# A nanobody against uridine/cytidine kinase, step by step

The site on this uridine/cytidine kinase from Cytophagales posed a mixed chemical problem. Its helices, loops and strands placed hydrophobic side chains among charged and polar groups. Covering a greasy surface is generally favorable, but stripping water from a polar group carries a cost, and a binder here had to manage both.

None of these binders was made or tested, so all structures and binding outcomes are predictions.

Target sequence: MLTLRYNYFEIIIPQSLYFNILSELCRNSKTKFYQVKPNQKPFIIGITGGSASGKTMFLNQLLKSFLQDEICLISQDNYYRNRKDQEVDAHGYINFDDPKSLDLHQYALDVQTIHAGKSFQKLEYTFNNPNIVPTMMTFEPKPIIVVEGLFVLYYKEIADSLDLKIFIDAKCKLRLDRRIKRDGQERGYGEVEEVIYRWNNHVEPAFQKYVKPYRKHSDIVIPNNVHFEKGLEVLVGYLRSKI

Starting nanobody: EVQLVESGGGLVQPGGSLRLSCAASGFTLTTDDNIHWVRRAPGKGEELVARLLIFVGITYYADSVKGRFTISADISKNTAYLQMNSLRVEDTAVYYCAREEVDIRGKSGGYRRYHWGQGTLVTVSS

The two are predicted to dock like this:
């Protein structure tokens, strides 16, 4: 099994099948007119919700519901400032849920670039994970553009660019329980006390200030207290009409 | 080892039918999986023939096969299927099934990973 990393794709190819790749970027120059949707502006959706509301699983299934050339995700997670440029709170923690931890102005500029039908490149943000080599990502206009993050309805320059505003909703207690489980499994067994500290001092205050008030400004609220399959099915059906 | 094995190809006359199977091994199909059928005709590029989006219950078919082909999956048998009816000479191709994974590491554009089978040849000729 060969693993190829090309732009923002990771392609795993069985050795017996070397070139049957549905989305190989190296061939784009031969079909430029076909791959660039003629005369159609991207339809831009914004997706927000509190930390651990299930946005990541929702995004995974949403991207799976479309072909690579139909949909593109521009995630807030790639706009964090370098750790050395981050402010530290009184207990020695960086508040990654503070808008100041991100370059939201650059995020808005990149969204506007895509909305105007132009491509851009950005280096992958890896959260200083030494096991990941950052990849230069290329973002091309697609019929559907997904802009996702905590602040995409809060930050006016981003919110004004969105054609559809989606809020993924989950109860506070449920989100905390999911956050503890996720961070314990994904972040190498950090102390539960640190997770709870960050929740009480960073995550929930940011939710109340920058996320929850903008639920009323969303066009669609999708609950995820149990599951989101039906909400996603409806959204996919609607978005299919925009391709 | 994660493998998809296609079977059910062969020689068939125009107007005939075949059912292709795609058996998963080394992993279990779940409702989180998408199944694609792709074909490659001699001297031509790949064509996406059908998609099954198990989680949302949606199917997609290429215009060239719509109404004639049906994609399905039986999770209890760990197998996906492509029922091909009213076959035409232009349906002659090697047919591959594929499982799509989306890695949204960093949540930036998504990384797509495809696990392909070896393919099964379908020949439609009189």
């Amino acid at each position: 099994m060969l693993t190829l990393r090309y732009n923002y794709f990771e392609i795993i190819i069985p050795q017996s099948l070397y070139f049957n790749i549905l989305s190989e970027l190296c061939r784009n120059s031969k079909t430029k007119f076909y791959q660039v949707k003629p005369n159609q502006k991207p339809f831009i959706i914004g997706i927000t919700g509190g930390s651990a509301s299930g946005k990541t699983m929702f995004l995974n299934q949403l991207l799976k519901s479309f072909l690579q050339d139909e949909i593109c995700l521009i995630s807030q997670d790639n706009y964090y400032r370098n750790r050395k440029d981050q402010e530290v709170d009184a207990h020695g923690y960086i508040n990654f849920d503070d808008p100041k931890s991100l370059d939201l102005h650059q995020y808005a500029l990149d969204v506007q670039t895509i909305h105007a039908g132009k491509s851009f490149q950005k280096l992958e943000y890896t959260f200083n994970n030494p096991n990941i080599v950052p990849t230069m990502m290329t973002f091309e206009p697609k019929p559907i553009i997904v802009v996702e993050g905590l602040f995409v309805l809060y930050y006016k320059e981003i919110a004004d660019s969105l054609d559809l505003k989606i809020f993924i909703d989950a109860k506070c207690k449920l989100r905390l329980d999911r956050r503890i489980k996720r961070d314990g499994q994904e972040r190498g067994y950090g102390e539960v006390e640190e997770v709870i500290y960050r929740w009480n001092n960073h995550v929930e205050p940011a939710f109340q200030k920058y996320v929850k008030p903008y639920r009323k400004h969303s066009d669609i609220v999708i609950p995820n207290n149990v599951h989101f399959e039906k909400g996603l099915e409806v959204l996919v059906g609607y978005l299919r009409s925009k391709i | 080892e994660v493998q998809l094995v296609e079977s059910g190809g062969g020689l068939v006359q125009p107007g005939g039918s075949l059912r292709l199977s795609c058996a998963a091994s080394g992993f279990t199909l779940t409702t989180d999986d998408n199944i694609h059928w792709v074909r490659r005709a001699p001297g031509k590029g790949e064509e996406l023939v059908a998609r099954l989006l198990i989680f949302v219950g949606i199917t997609y078919y290429a215009d060239s096969v719509k109404g004639r082909f049906t994609i399905s999956a039986d999770i209890s048998k760990n197998t996906a299927y492509l029922q091909m009816n009213s076959l035409r000479v232009e349906d002659t191709a090697v047919y591959y099934c594929a499982r799509e994974e989306v890695d949204i590491r960093g949540k930036s554009g998504g990384y797509r990973r495809y696990h392909w089978g070896q393919g099964t040849l379908v020949t439609v000729s009189s």

Residues are numbered sequentially along each chain, without an antibody numbering scheme. The nanobody met the target with its binding loops, CDR1, CDR2 and CDR3. Each step altered the baseline, the best binder up to that point, and substitutions were carried forward only where stated.

## 1. Ser108Ile and Arg112Leu

With Ser108Ile and Arg112Leu in CDR3, the design came out behind in the prediction. Ser108 had rested against target Met137, while Arg112 had hydrogen-bonded to the backbone of target Leu63 and Phe66 and lain against Gln68. A leucine side chain cannot make such bonds, but the variant could not be placed reliably, and the effects of the two substitutions could not be separated.

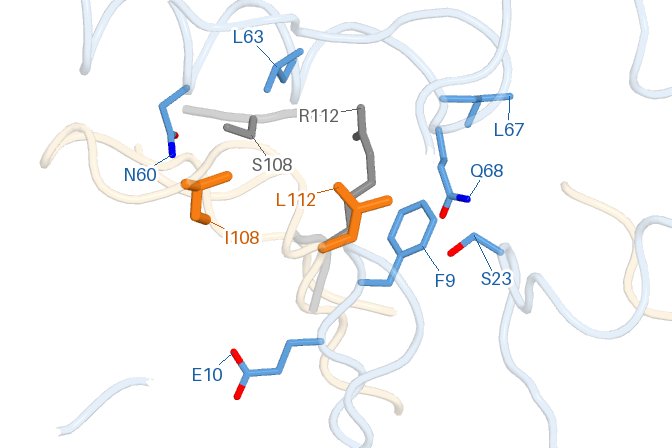
Ser108Ile and Arg112Leu overlaid on the baseline pose near target Leu63, Leu67 and Gln68, with old side chains gray, new ones orange and target residues blue. Throughout, dashed lines are the polar contacts of just the one model drawn; the discussion ignores those that don't recur across predictions.

## 2. Val56Leu

Computed binding went up with Val56Leu in CDR2, which entered the baseline. Valine had touched Leu232 and Glu233 on a target helix. In a shifted pose, leucine kept those neighbors and also reached Val236. Its extra carbon probably let it cover more of the helix's hydrophobic face.

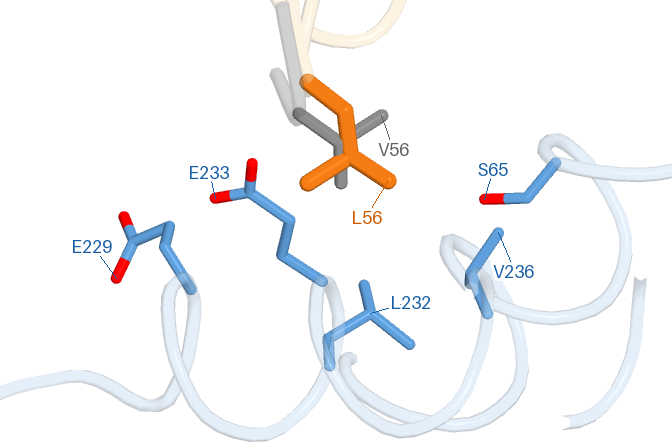
Val56Leu beside target Leu232, Glu233 and Val236.

## 3. Tyr114Leu

Tyr114Leu in CDR3 was expected to give a weaker binder. The tyrosine had leaned on target Leu22 and Leu25, whereas leucine found no lasting partner as the binder moved. Although hydrophobic, leucine may have lacked the reach and breadth of the aromatic ring.

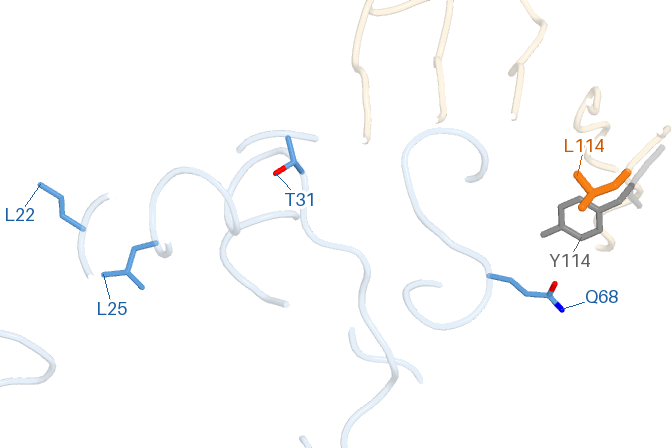
Tyr114Leu with target Leu22 and Leu25.

## 4. Arg112Ser

Arg112Ser sent computed binding sharply down. Arginine had bonded to the backbone of target Leu63 and Phe66, and with serine no dependable pose emerged. Arginine carries hydrogen-bond donors at the end of a long side chain, well suited to backbone carbonyl oxygens. Serine was probably too short to span the gap.

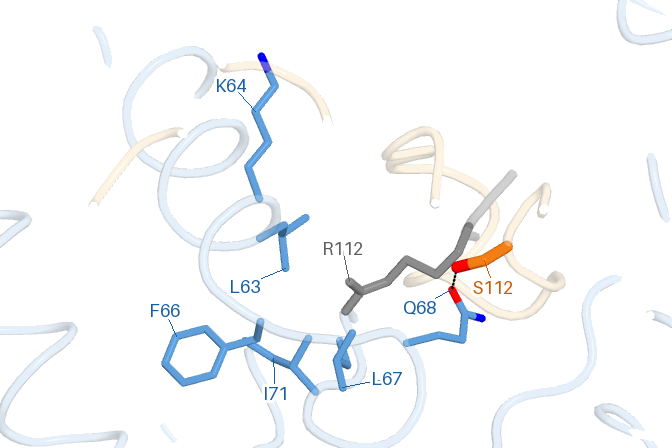
Arg112Ser near target Leu63, Phe66 and Gln68.

## 5. Leu53Val and Arg113Phe

The pairing of Leu53Val in CDR2 with Arg113Phe in CDR3 came out ahead in the prediction, and both joined the baseline. Leu53 had contacted target Ser65, and the shorter, branched valine met Lys64 as well. At position 113, neither side chain held a consistent target contact.

The pose also changed: binder Asp32 gained a backbone hydrogen bond with target Gln61, binder Asn34 settled against target Lys64, and binder Tyr60 lost its hold on target Arg240. A closer fit around Lys64 may explain the gain, though neither substitution was tried alone.

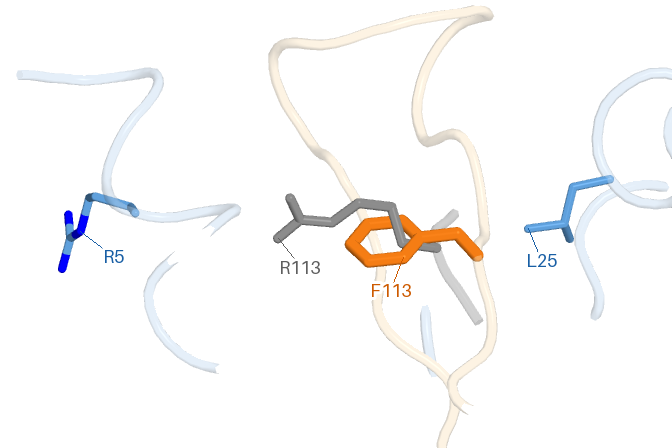
Arg113Phe with target Arg5 and Leu25.

## 6. Phe55Ile

Computed binding went down with Phe55Ile in CDR2. The phenylalanine had sat among target Gln61, Phe228, Glu229 and Leu232. Isoleucine, in an adjusted pose, retained all but Phe228, suggesting that contact between the aromatic rings offered something a smaller aliphatic group could not.

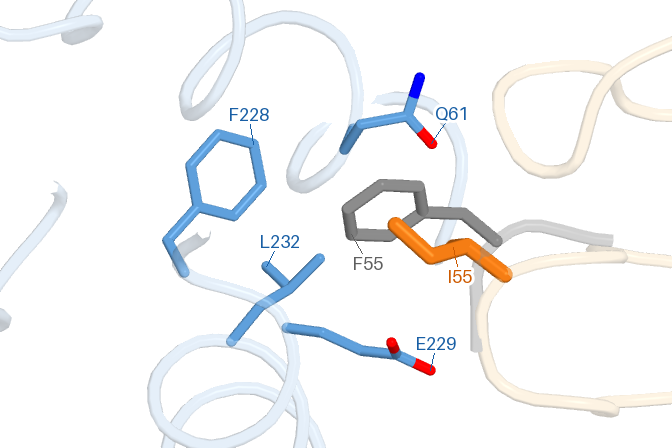
Phe55Ile among target Gln61, Phe228, Glu229 and Leu232.

## 7. Asn34Thr

Asn34Thr in CDR1 finished far behind in the prediction. Asparagine had pressed against target Lys64 and hydrogen-bonded to its backbone, while threonine only grazed that residue. Both side chains are polar, but threonine's hydroxyl lies closer to its own main chain and probably could not reach where the amide had.

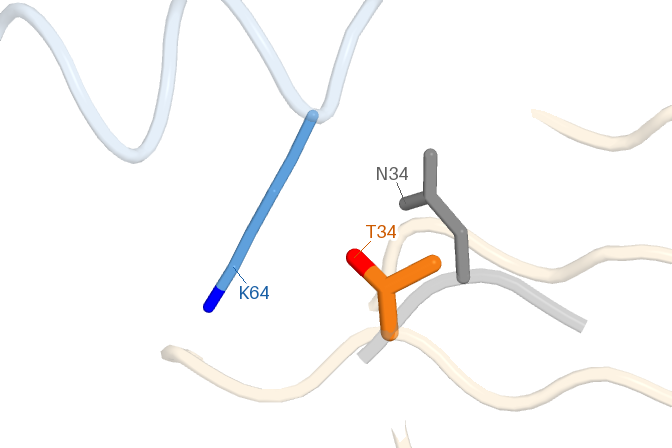
Asn34Thr beside target Lys64.

## 8. Gly106His and Arg112Ser

A much weaker binder was expected from Gly106His with Arg112Ser. Gly106 had skimmed target Met137, and histidine added only glancing contacts with Asn78 and Glu124. Ser112 lost the bonds to the target backbone and merely brushed Gln68. Given step 4, the missing arginine could account for the result, leaving histidine's effect unknown.

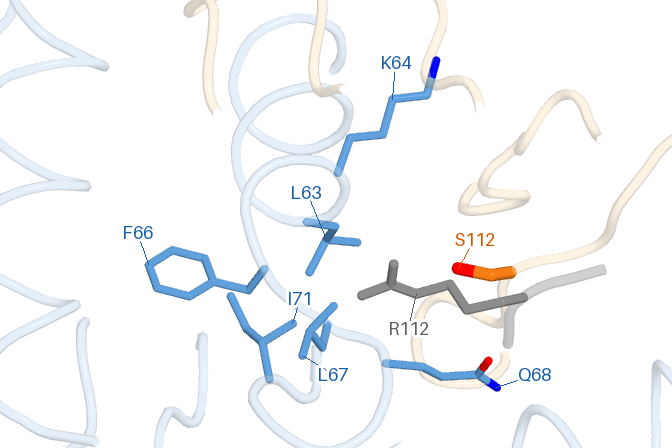
Arg112Ser with target Leu63, Phe66 and Gln68.

## 9. Ile104Val and Tyr111Arg

Ile104Val and Tyr111Arg in CDR3 left computed binding about level, and the baseline stood. Valine kept isoleucine's contacts with target Thr56, Asn60 and Leu73 and added Leu59. Tyr111 had only marginal contact with target Gln68, while its replacement put a positive charge near target Arg27. Binder Gly109 also lost its backbone bond to target Leu73. Gains and losses may have cancelled, or each may have been small.

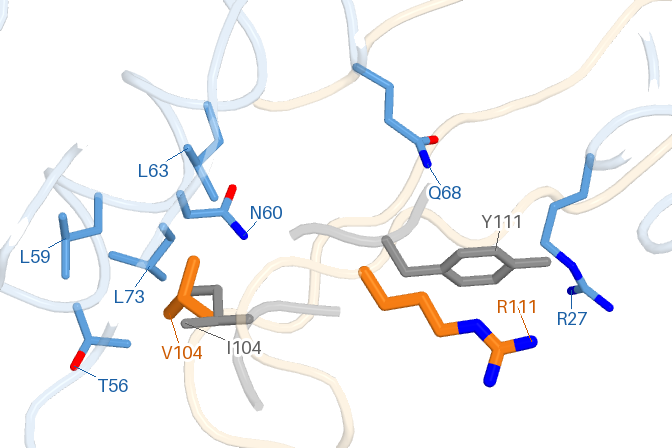
Ile104Val and Tyr111Arg with target Arg27, Thr56, Leu59, Asn60 and Leu73.

## 10. Asp32Arg and Val53Asp

Together, Asp32Arg in CDR1 and Val53Asp in CDR2 drove computed binding far down. Asp32 had made backbone hydrogen bonds with target Gln61 and Lys64, and Val53 had nestled against target Lys64 and Ser65. The variant had no trustworthy pose to explain the loss. Repulsion between arginine and Lys64, or burial of the new carboxylate, were plausible causes.

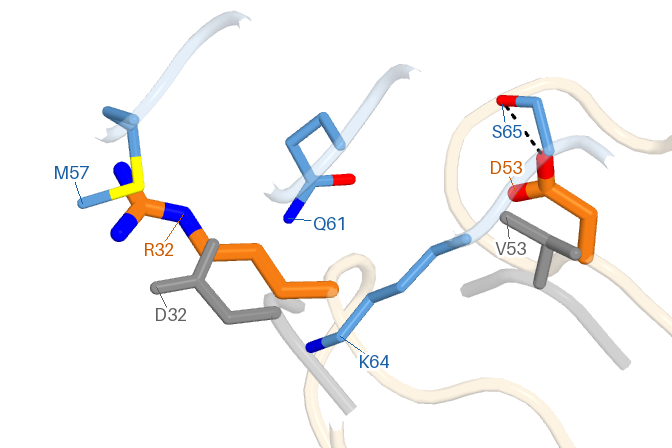
Asp32Arg and Val53Asp near target Gln61, Lys64 and Ser65.

## 11. Arg51Gly

The prediction put Arg51Gly in CDR2 far behind. Arginine had hydrogen-bonded to the backbone of target Lys64 and Phe66 and lain along Leu67. Glycine, lacking a side chain, made no persistent contact. Binder Tyr60 moved against target Leu67, but that packing apparently could not replace what arginine had supplied.

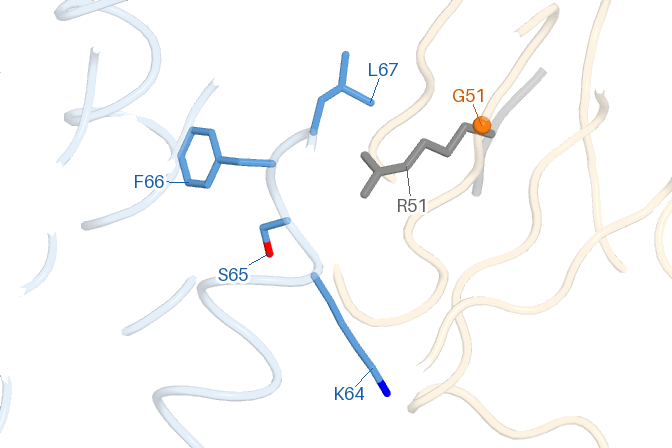
Arg51Gly beside target Lys64, Phe66 and Leu67.

## 12. Gly109Leu and Arg112Gln

The CDR3 variant carrying Gly109Leu and Arg112Gln was expected to be a far weaker binder. Gly109 had shared a backbone-to-backbone hydrogen bond with Leu73 on a target strand, whereas leucine made only faint contact there and with Leu63. Gln112 held no stable target contact, perhaps because glutamine is shorter than arginine and uncharged. Either substitution, or both, could have been responsible.

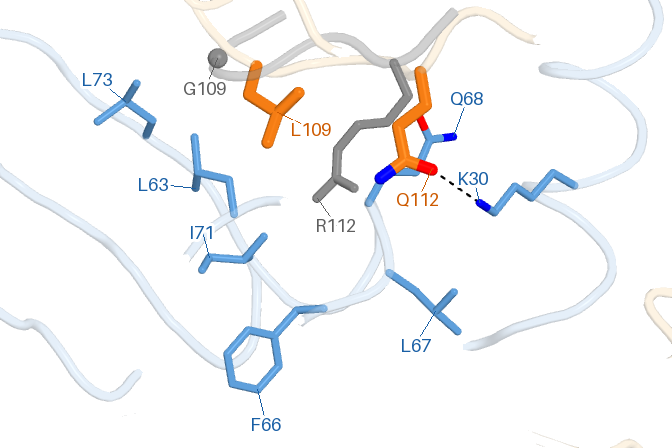
Gly109Leu and Arg112Gln with target Leu63, Phe66, Gln68 and Leu73.

## 13. Val102Tyr

Val102Tyr in CDR3 came out behind in the prediction. Both side chains touched target Leu63 and Lys64, but the surroundings rearranged. Binder Asp103 and Ile104 gained hydrogen bonds to target Asn60, while binder Asp32 and Gly109 lost theirs to target Gln61 and Leu73, respectively. Binder Arg105 also approached the like-charged target Lys55. The bulky ring seemingly fitted only at a cost to its neighbors.

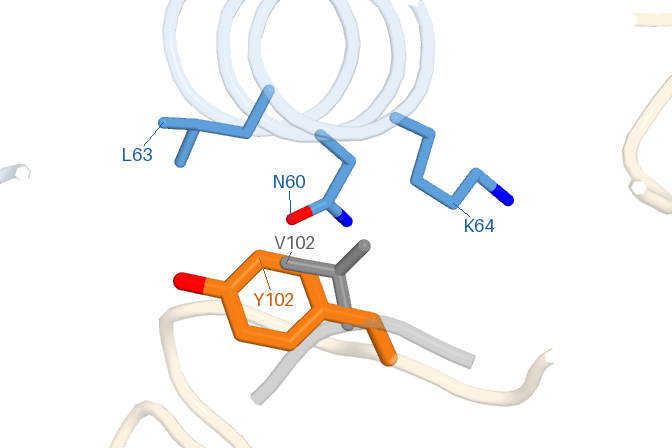
Val102Tyr near target Asn60, Leu63 and Lys64.

## 14. Asn34Trp

With Asn34Trp, computed binding went down steeply. Asparagine had bonded to the backbone of target Lys64, but the tryptophan variant's placement was uncertain. The large indole may have crowded the site. Taken with step 7, this suggested that the position needed a hydrogen-bond donor of asparagine's size and reach.

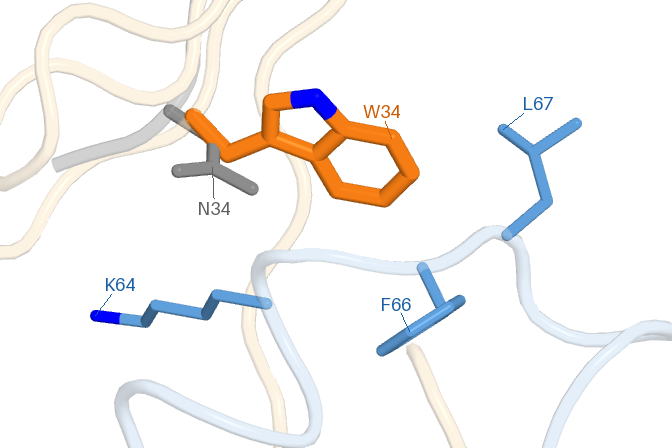
Asn34Trp with target Lys64, Phe66 and Leu67.

## The resulting design and the target's preferences

The best design was the baseline from step 5, carrying Leu53Val, Val56Leu and Arg113Phe. It came out far ahead of the start in the prediction, with a confidently modelled interface.

Final nanobody: EVQLVESGGGLVQPGGSLRLSCAASGFTLTTDDNIHWVRRAPGKGEELVARLVIFLGITYYADSVKGRFTISADISKNTAYLQMNSLRVEDTAVYYCAREEVDIRGKSGGYRFYHWGQGTLVTVSS

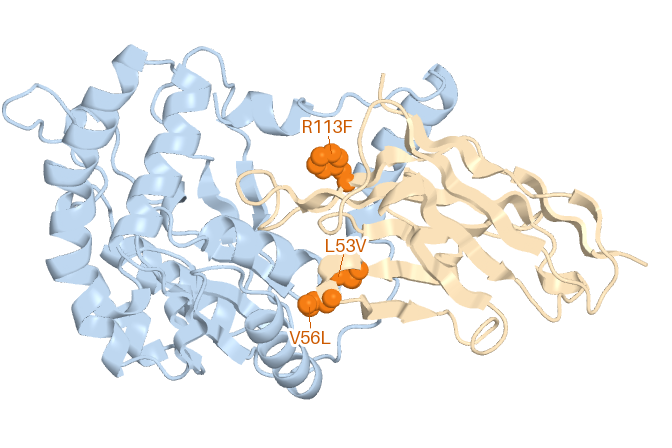
The final complex, with the target pale blue, the binder pale orange and side chains that differ from the start as orange spheres.

Above all, the predictions favored side chains that could donate hydrogen bonds to the target backbone from Leu63 to Phe66: asparagine at binder position 34 and arginine at 51 and 112. Around that polar center, they favored hydrophobic groups of suitable shape. These were an aromatic ring at 55 against target Phe228, leucine at 56 reaching target Val236, and compact valine at 102. Tyrosine was preferred to leucine at 114, although it was not among the final contacts.

The best model also used binder Val53 and Ile104 for packing, and Asp32 and Gly109 for backbone bonds, though these positions were varied only in pairs. Framework Leu48 and Trp116, never varied, met target Phe33 and Ile21.

The predictions argued against shortening the central donors, adding bulk at 34 or 102, and trading the aromatic rings at 55 or 114 for aliphatic chains. More tentatively, they disfavored altering the charges facing target Lys64.